Refining a nanobody against a bacterial family 2 glycosyltransferase

Target sequence: MEKLLIFIPAYNCEKQVPRVLSQLLDPHVLPWVGECIVVNNRSTDGTEAAVQDWMARHPAAPVRLLRNDENYGLGGSHKVAFGYAAAHGYQHLVVLHGDDQGAVADLLPILNDGTYKNYDCCLGSRFMKGSRIKGYSALRVVGNYGFNALFSLVAGKRITDLGSGLNLYAVEPLKTEYYKKFNDTLYFNDCMILALCQLKQRVLFFPISWREEDQVSNNKLTSFGISLLKLCGRYLAGKQKFVTREWREKPIENYTSSVIASNL

Starting nanobody sequence: QWQLVESGGGLVQAGGSLRLSCTASGFDFGLYAMGWYRQTAGNEREWVAFILLGGSLYYADSVKGRFTISRDNAKNTVYLQMNSLKPEDTAVYYCAARGFIRGRRESYWGQGTPVTVSS

The two are predicted to dock like this:
């Protein structure tokens, strides 16, 4: 059985992150866990203390707590974890967001039957047959289907989700660092999906359970949609340059973190 | 059909400098990590330097501080600046492109350019 790296990006998720960590204790999940890194992206609440307390109460859990040297955004935390996975010899990395919206056990079907080994990336999808979404309005669901269709047309591949919080990546393709110049914000996952298509990687979408605690305001939905349209336009204007172009507002040479606590 | 063409090799005295170039065609250069290997007669190729898509640079210990790799994506060209050359640097230098495309590791090799460093 392969030992996976589990990456939990954590930012201001004090109440949620202990529940996410406890998902790893499921006896069907735990055998797959080689190591879990919680990457604290400079939280301003009690997130770091909550992780340390959970780790003290579960000393046998293979968890390590990292703190980013700066607030690198969600995308920057991914880059920390991608580098970590490569440096520590892992073959696969799982992204499991610290906000407790996704369930890591949704990966078990494709882990247990070995399907994940046939792909370079397995992306959790909120918007396909078998997916279960709680807390989304009908308008938000329809809008997501619309943008999925738009991105599918732009990329020339079927895309059913533009960036959920549960994904599995093969580490070998990440060693090229094709992701290094992508936006460090929430739009990092959208950049990743377009890059996977440009690089013609083998991508599987698998159904997940997803819950939203609060409905996003219409102003935020409109702003998000405009940003996605801009990303599509820039991609179409320079497809061959997408992975080599600088997308970051402030380029960062090294995404660095420190080990704060370790049960390993 | 793909092609990697090296140039800039030749004979140089110890302590001297050479600049190798490798121009690529027939594939999407911007999607590949680029690097240099070298090989002496009767030995296996050894890696020398690599530049990744994100700009990270890697050097073999034997050339650190003396060799510099760079790339120009607009010209589909990778360079190796070799300074403070030693007779031990004598080898055939090969340009290499490495990528992960369509779920597979892809590698392309140039034909090589000989470098001789006389003492």

The site on the glycosyltransferase centres on two stretches of helix and loop, E172 to K181 and Q198 to R202. The binder's CDR2 loop lies against the first, CDR1 meets the second, and CDR3 reaches both. Residues are numbered sequentially along each chain. All structures and outcomes here come from comparing computed models, not from measurement. Each variant is judged against the reference, the best design so far.

Binder L52, in CDR2, rests against target T176 and E177. Does L52D undermine what the reference already does well? Yes, it is predicted to undermine it severely. No reliable pose emerges, plausibly because aspartate removes nonpolar contact and brings a negative charge beside E177.

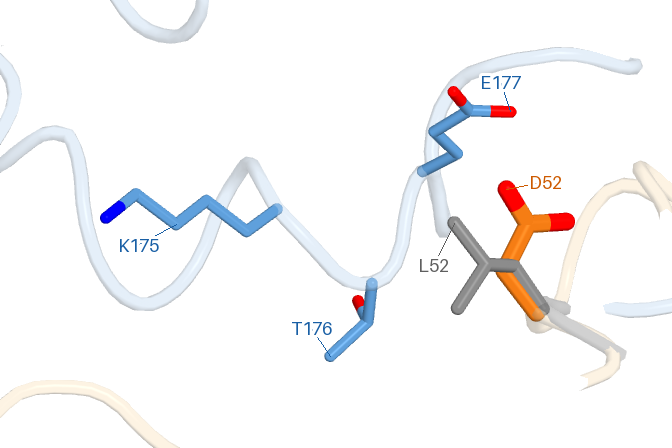
L52D laid onto the earlier pose near target K175, T176 and E177, with the old side chain gray, the new one orange and target residues blue. Throughout, dashed lines are the polar contacts of just the one model drawn; some don't hold up in repeat predictions, and the text doesn't count them.

Binder G103, in CDR3, grazes target D120, K200 and R202. True or false: G103Y strengthens predicted binding. False; modelled binding gets weaker. The binder's placement becomes uncertain, perhaps because the loop needs glycine's small size or backbone freedom.

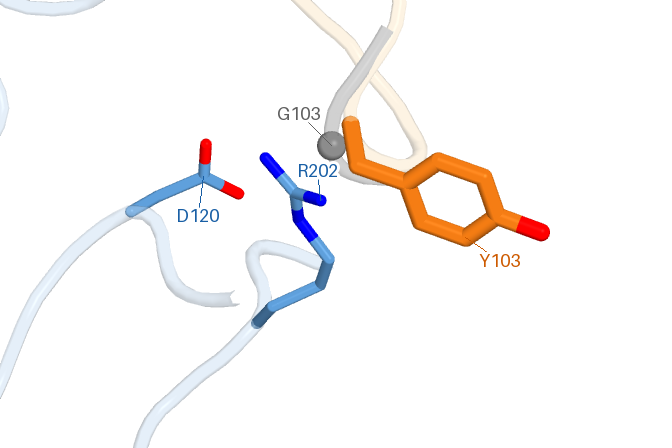
G103Y with target D120 and R202.

With G103Q, which puts a flexible polar side chain at that same lightly touching position, is predicted binding tightened or loosened? Loosened, by the look of it. The pose is again unsettled, suggesting that the trouble lies in losing glycine more than in adding a ring.

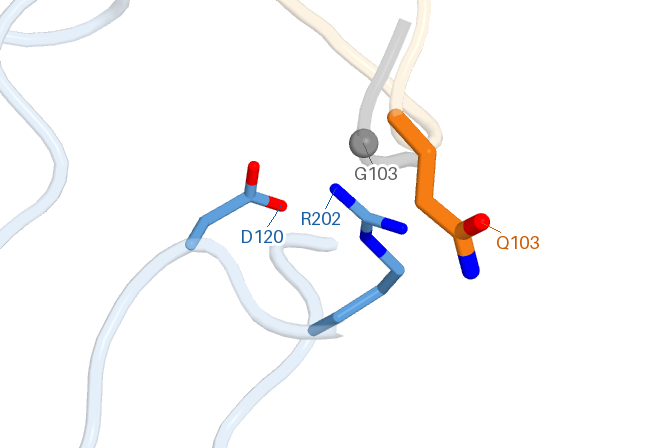
G103Q with target D120 and R202.

Binder L31, in CDR1, lies against target Q198 and L199. Binder L53 contacts target T176 and Y178, with a backbone hydrogen bond to T176, while binder R102 pairs its backbone with those of target L199 and K200. Does L31I/L53S/R102Y give the target a stronger predicted partner than the reference? No, a far weaker one in the model, with no dependable pose. Serine may give up useful packing, but the three effects cannot be separated.

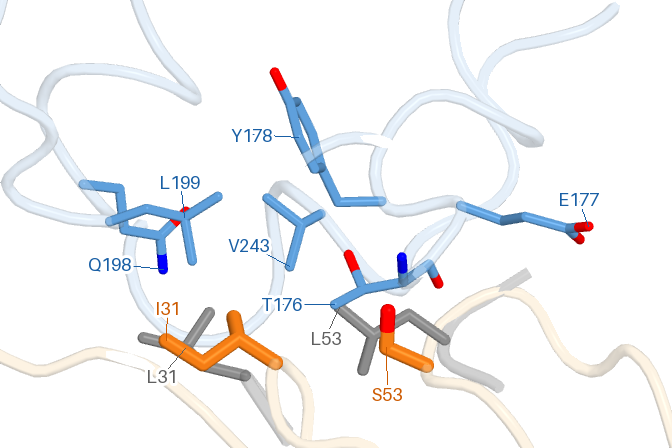
L53S and L31I laid onto the earlier pose near target T176, Y178, Q198 and L199.

L31Q/L53F/G54Q replaces the same two packing leucines, along with binder G54, which skims target T176, E177, K180 and K181. What does it do to predicted affinity? It lowers it sharply. The model cannot place the binder with any certainty; crowding in CDR2 or lost nonpolar contact in CDR1 could be responsible.

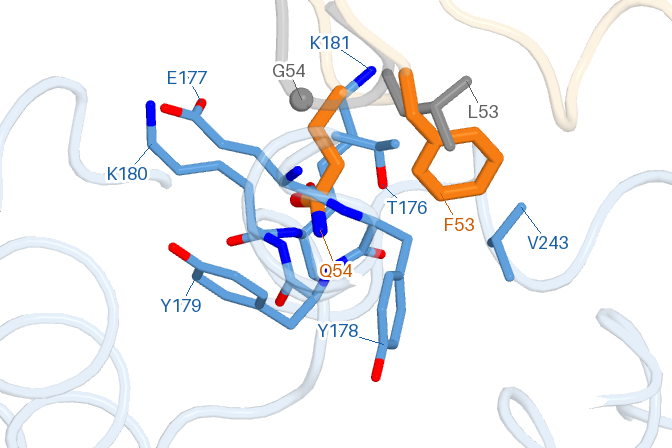
L53F and G54Q laid onto the earlier pose near target T176 through K181 and V243.

Binder S56, in CDR2, hydrogen-bonds to target E177. Does S56F undermine what the reference does well? Yes, predicted binding suffers greatly. No convincing pose remains, probably because phenylalanine cannot supply that bond and sets a bulky ring against a charged surface.

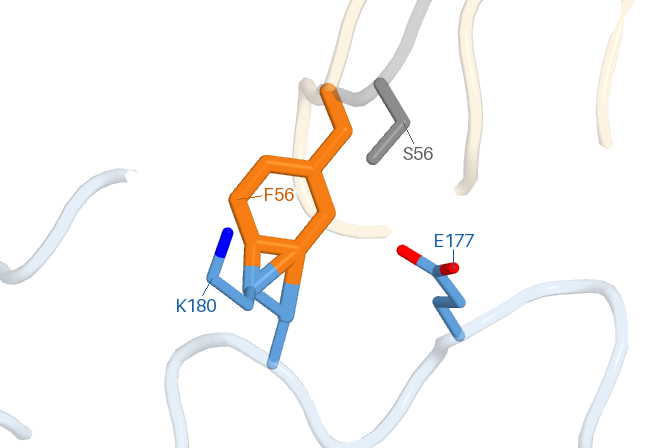
S56F with target E177 and K180.

Binder G54 sits in glancing contact with target T176, E177, K180 and K181. True or false: G54W strengthens predicted binding. False; computed binding gets much weaker. The complex is poorly defined, and the CDR2 turn may lack the room or flexibility for tryptophan.

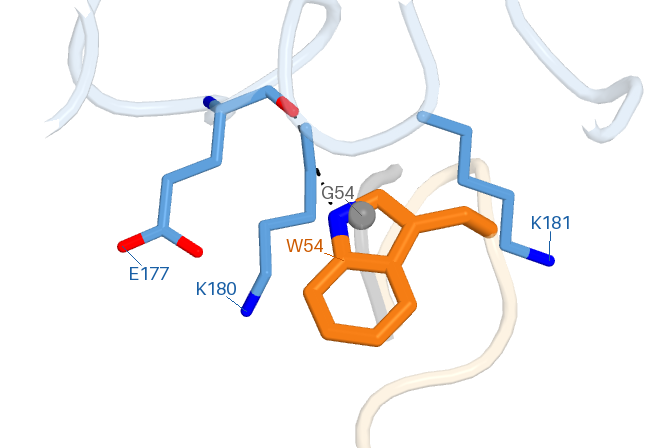
G54W with target E177, K180 and K181.

Binder L53 nestles against target T176 and Y178 and shares a backbone hydrogen bond with T176. With L53I, is predicted binding tightened or loosened? Tightened, by the look of it, and this variant becomes the reference. I53 makes the same contacts, so they do not explain the gain. Branching nearer the backbone may steady the loop or improve its fit.

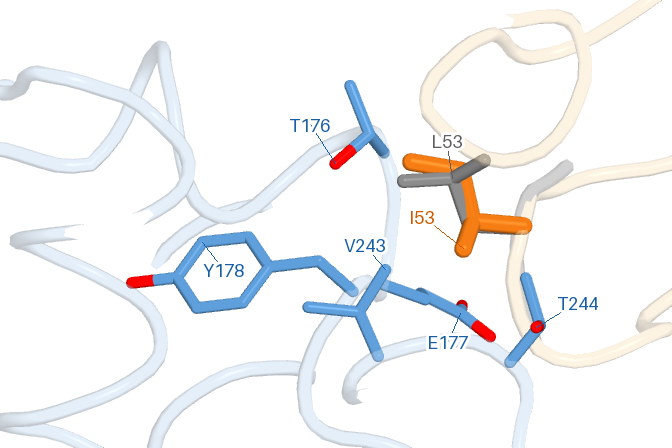
L53I with target T176, Y178 and V243.

In CDR1, binder G30 brushes target V243 and T244. In CDR3, F100 lies against target D120, E172, P173 and Q201, its backbone bonding to Q201. Could you check whether G30I/I53L/F100L, which also restores leucine beside target T176, gives a stronger predicted partner? It gives a far weaker one in the model, without a trustworthy pose. Reversing L53I probably contributes, and losing the ring or the glycine may add to the cost.

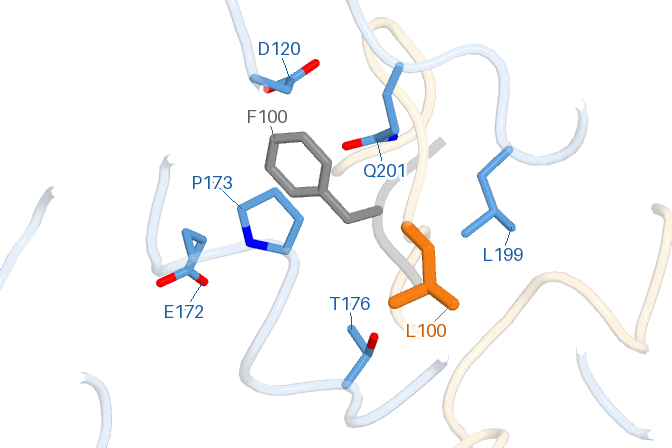
F100L with target D120, E172, P173 and Q201.

Binder L52 still leans on target T176 and E177. What does L52D do to predicted affinity now that I53 is its neighbour? It lowers it steeply. The pose is once more unresolved, consistent with an acid being unwelcome near E177 in either background.

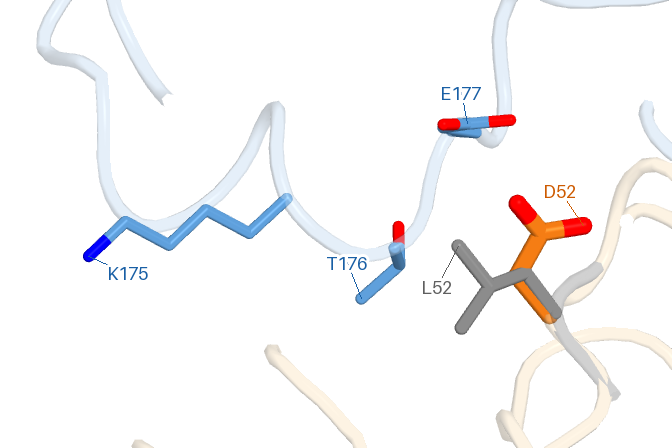
L52D laid onto the earlier pose near target K175, T176 and E177.

The ring of binder F100 sits among target D120, E172, P173 and Q201. Does F100Y undermine what the reference does well? No, it is predicted to build on it, and the change is carried forward. Y100 keeps the packing against D120, E172 and P173 and gains a hydrogen bond to D120, although the Q201 contacts drop away in this model. A hydroxyl on the ring likely suits this acidic patch.

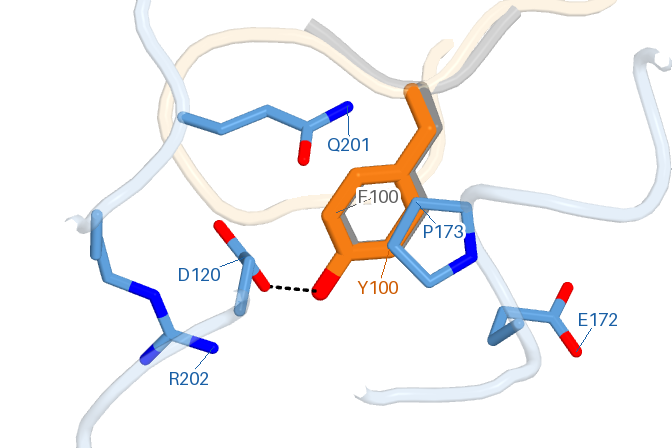
F100Y with target D120, E172, P173, Q201 and R202.

Binder D28, in CDR1, just reaches target Q240, binder G54 skirts the target loop around E177, and binder Y100 bonds to target D120. True or false: D28E/G54A/Y100D strengthens predicted binding. False; modelled binding gets far weaker, and no clear pose is found. Trading the ring for an acid near target D120 and E172 is a likely cause, though it is not tested alone.

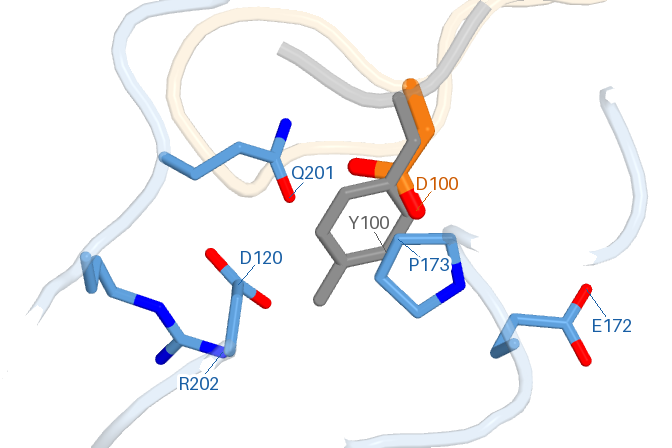
Y100D with target D120, E172, P173, Q201 and R202.

Binder R105, in CDR3, forms a salt bridge with target E172. In CDR1, D28 grazes target Q240 and L31 meets target Q198 and L199. With D28T/L31F/R105K, is predicted binding tightened or loosened? Tightened, it appears, and all three changes enter the reference. T28 still only grazes Q240, F31 extends its packing to target V243, and K105 touches E172 without the salt bridge. The larger ring may cover the nonpolar surface better, but no single change can be credited.

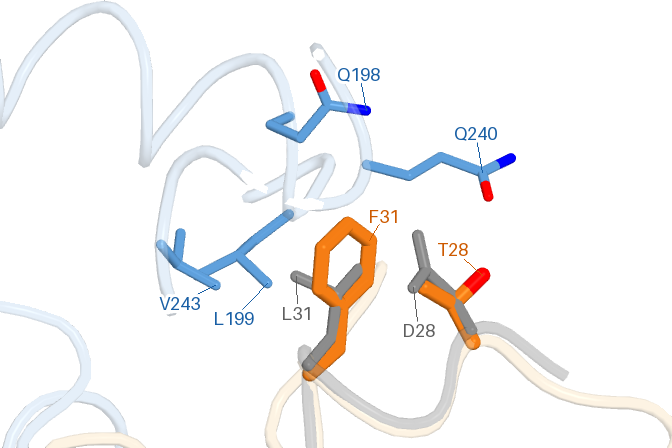
L31F and D28T with target Q198, L199, Q240 and V243.

Binder G30 brushes target V243 and T244, binder L52 rests on target T176 and E177, and binder R102 bonds to the backbones of target L199 and K200. Does G30P/L52V/R102K give the target a stronger predicted partner? No, the model gives a weaker one. P30 makes only faint contact and V52 keeps leucine's partners. However, K102 loses the backbone bond to L199, and binder Y100 loses a hydrogen bond to target R202 that the reference has. A shift in CDR3 may explain the decline, whichever change causes it.

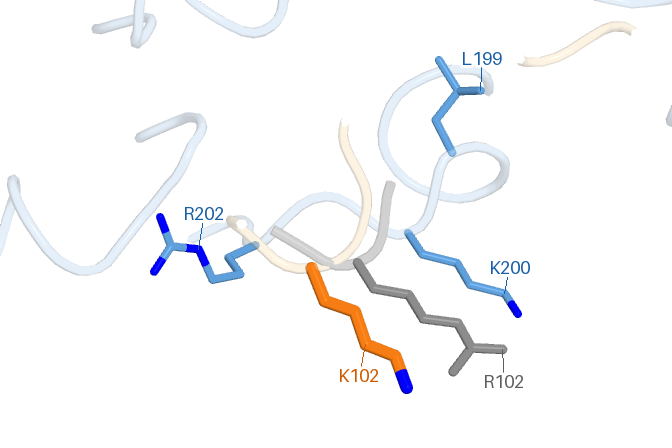
R102K with target L199, K200 and R202.

Binder G103 remains in light contact with target D120, K200 and R202. What does G103Q do to this reference's predicted affinity? It lowers it greatly. Q103 finds no lasting contact, and the hydrogen bonds from binder Y100 to target R202 and from binder R102 to target K200 disappear. Glycine seems to allow the loop shape its neighbours need.

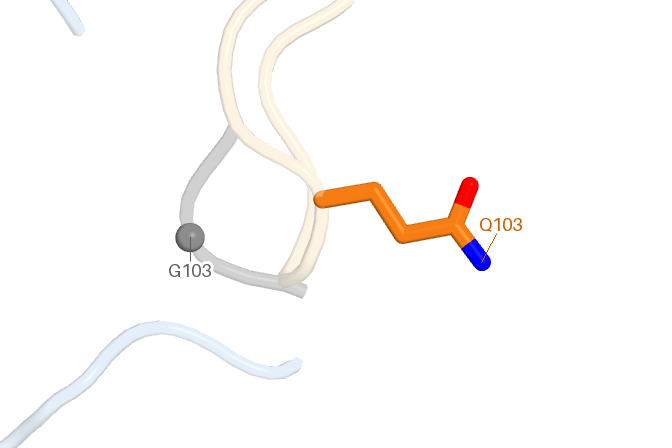
G103Q, with the earlier binder laid onto the new pose.

Binder G30 only just meets target V243 and T244. Does G30M undermine what the reference does well? Yes, predicted binding falls a long way. M30 settles against T244, but binder Y100 loses its bond to target R202, and binder R102 its backbone bond to target L199. The added bulk in CDR1 may tilt the binder and disturb CDR3.

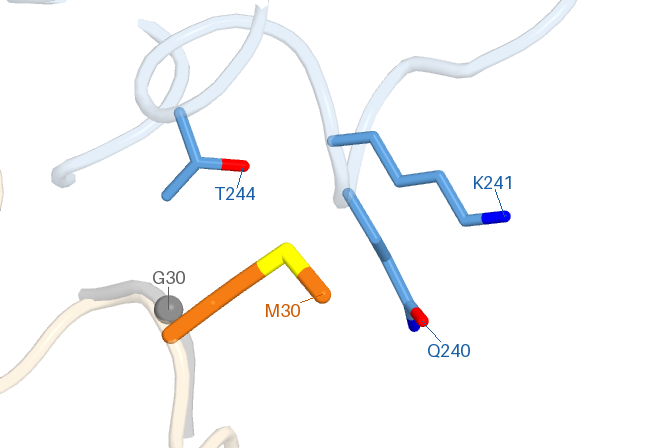
G30M with target Q240, K241 and T244.

Binder G99, in CDR3, lightly touches target T176. True or false: G99L strengthens predicted binding. False; computed binding gets much weaker. The model offers no firm pose, possibly because leucine crowds the target or distorts the loop next to binder Y100.

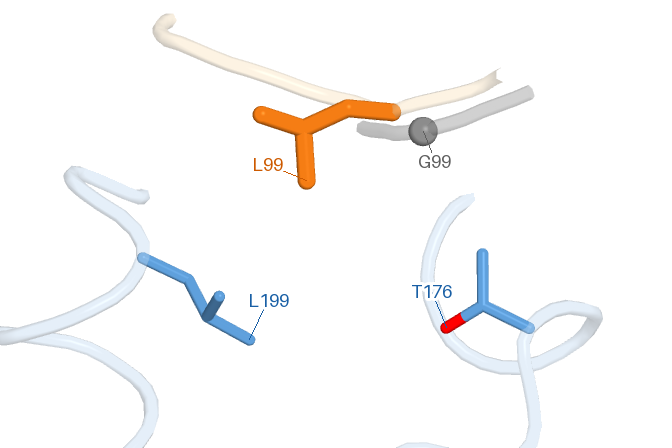
G99L with target T176 and L199.

The best design overall carries D28T/L31F/L53I/F100Y/R105K. It is predicted to bind far better than the start, with moderate confidence in the modelled interface.

Final sequence: QWQLVESGGGLVQAGGSLRLSCTASGFTFGFYAMGWYRQTAGNEREWVAFILIGGSLYYADSVKGRFTISRDNAKNTVYLQMNSLKPEDTAVYYCAARGYIRGRKESYWGQGTPVTVSS

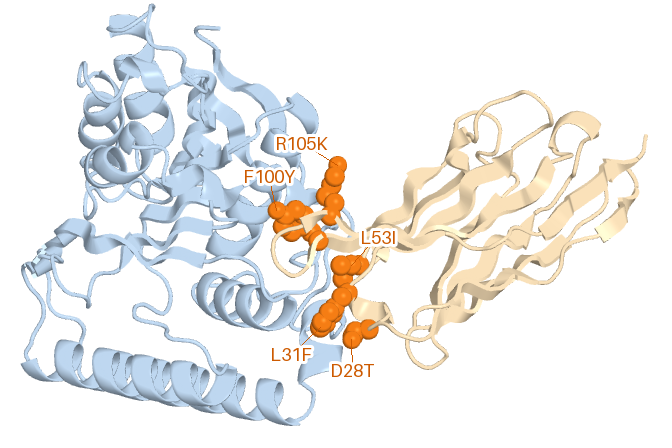
The final complex, with the target pale blue, the binder pale orange and side chains that differ from the start as orange spheres.

In CDR2, the predictions favor aliphatic side chains against target T176 to Y178: leucine at binder position 52, and isoleucine over leucine at 53. Hydroxyl groups suit the charged surface beside them, where binder S56 bonds to target E177 and K180, and binder Y58 to target E177.

In CDR3, they favor tyrosine at 100, which packs against target E172 and P173 and bonds to target D120 and R202. Binder I101 supplies nonpolar contact with target L199, and binder R102 holds the backbones of target L199 and K200. In CDR1, phenylalanine at 31 spans target Q198, L199 and V243, though its support comes only as part of a set with binder T28 and K105.

The predictions argue against an acid at binder position 52, and probably at 100, and against a bulky ring at 56. They also favor keeping the binder's glycines at 30, 54, 99 and 103: these scarcely touch the target, yet every variant that replaces one fares worse.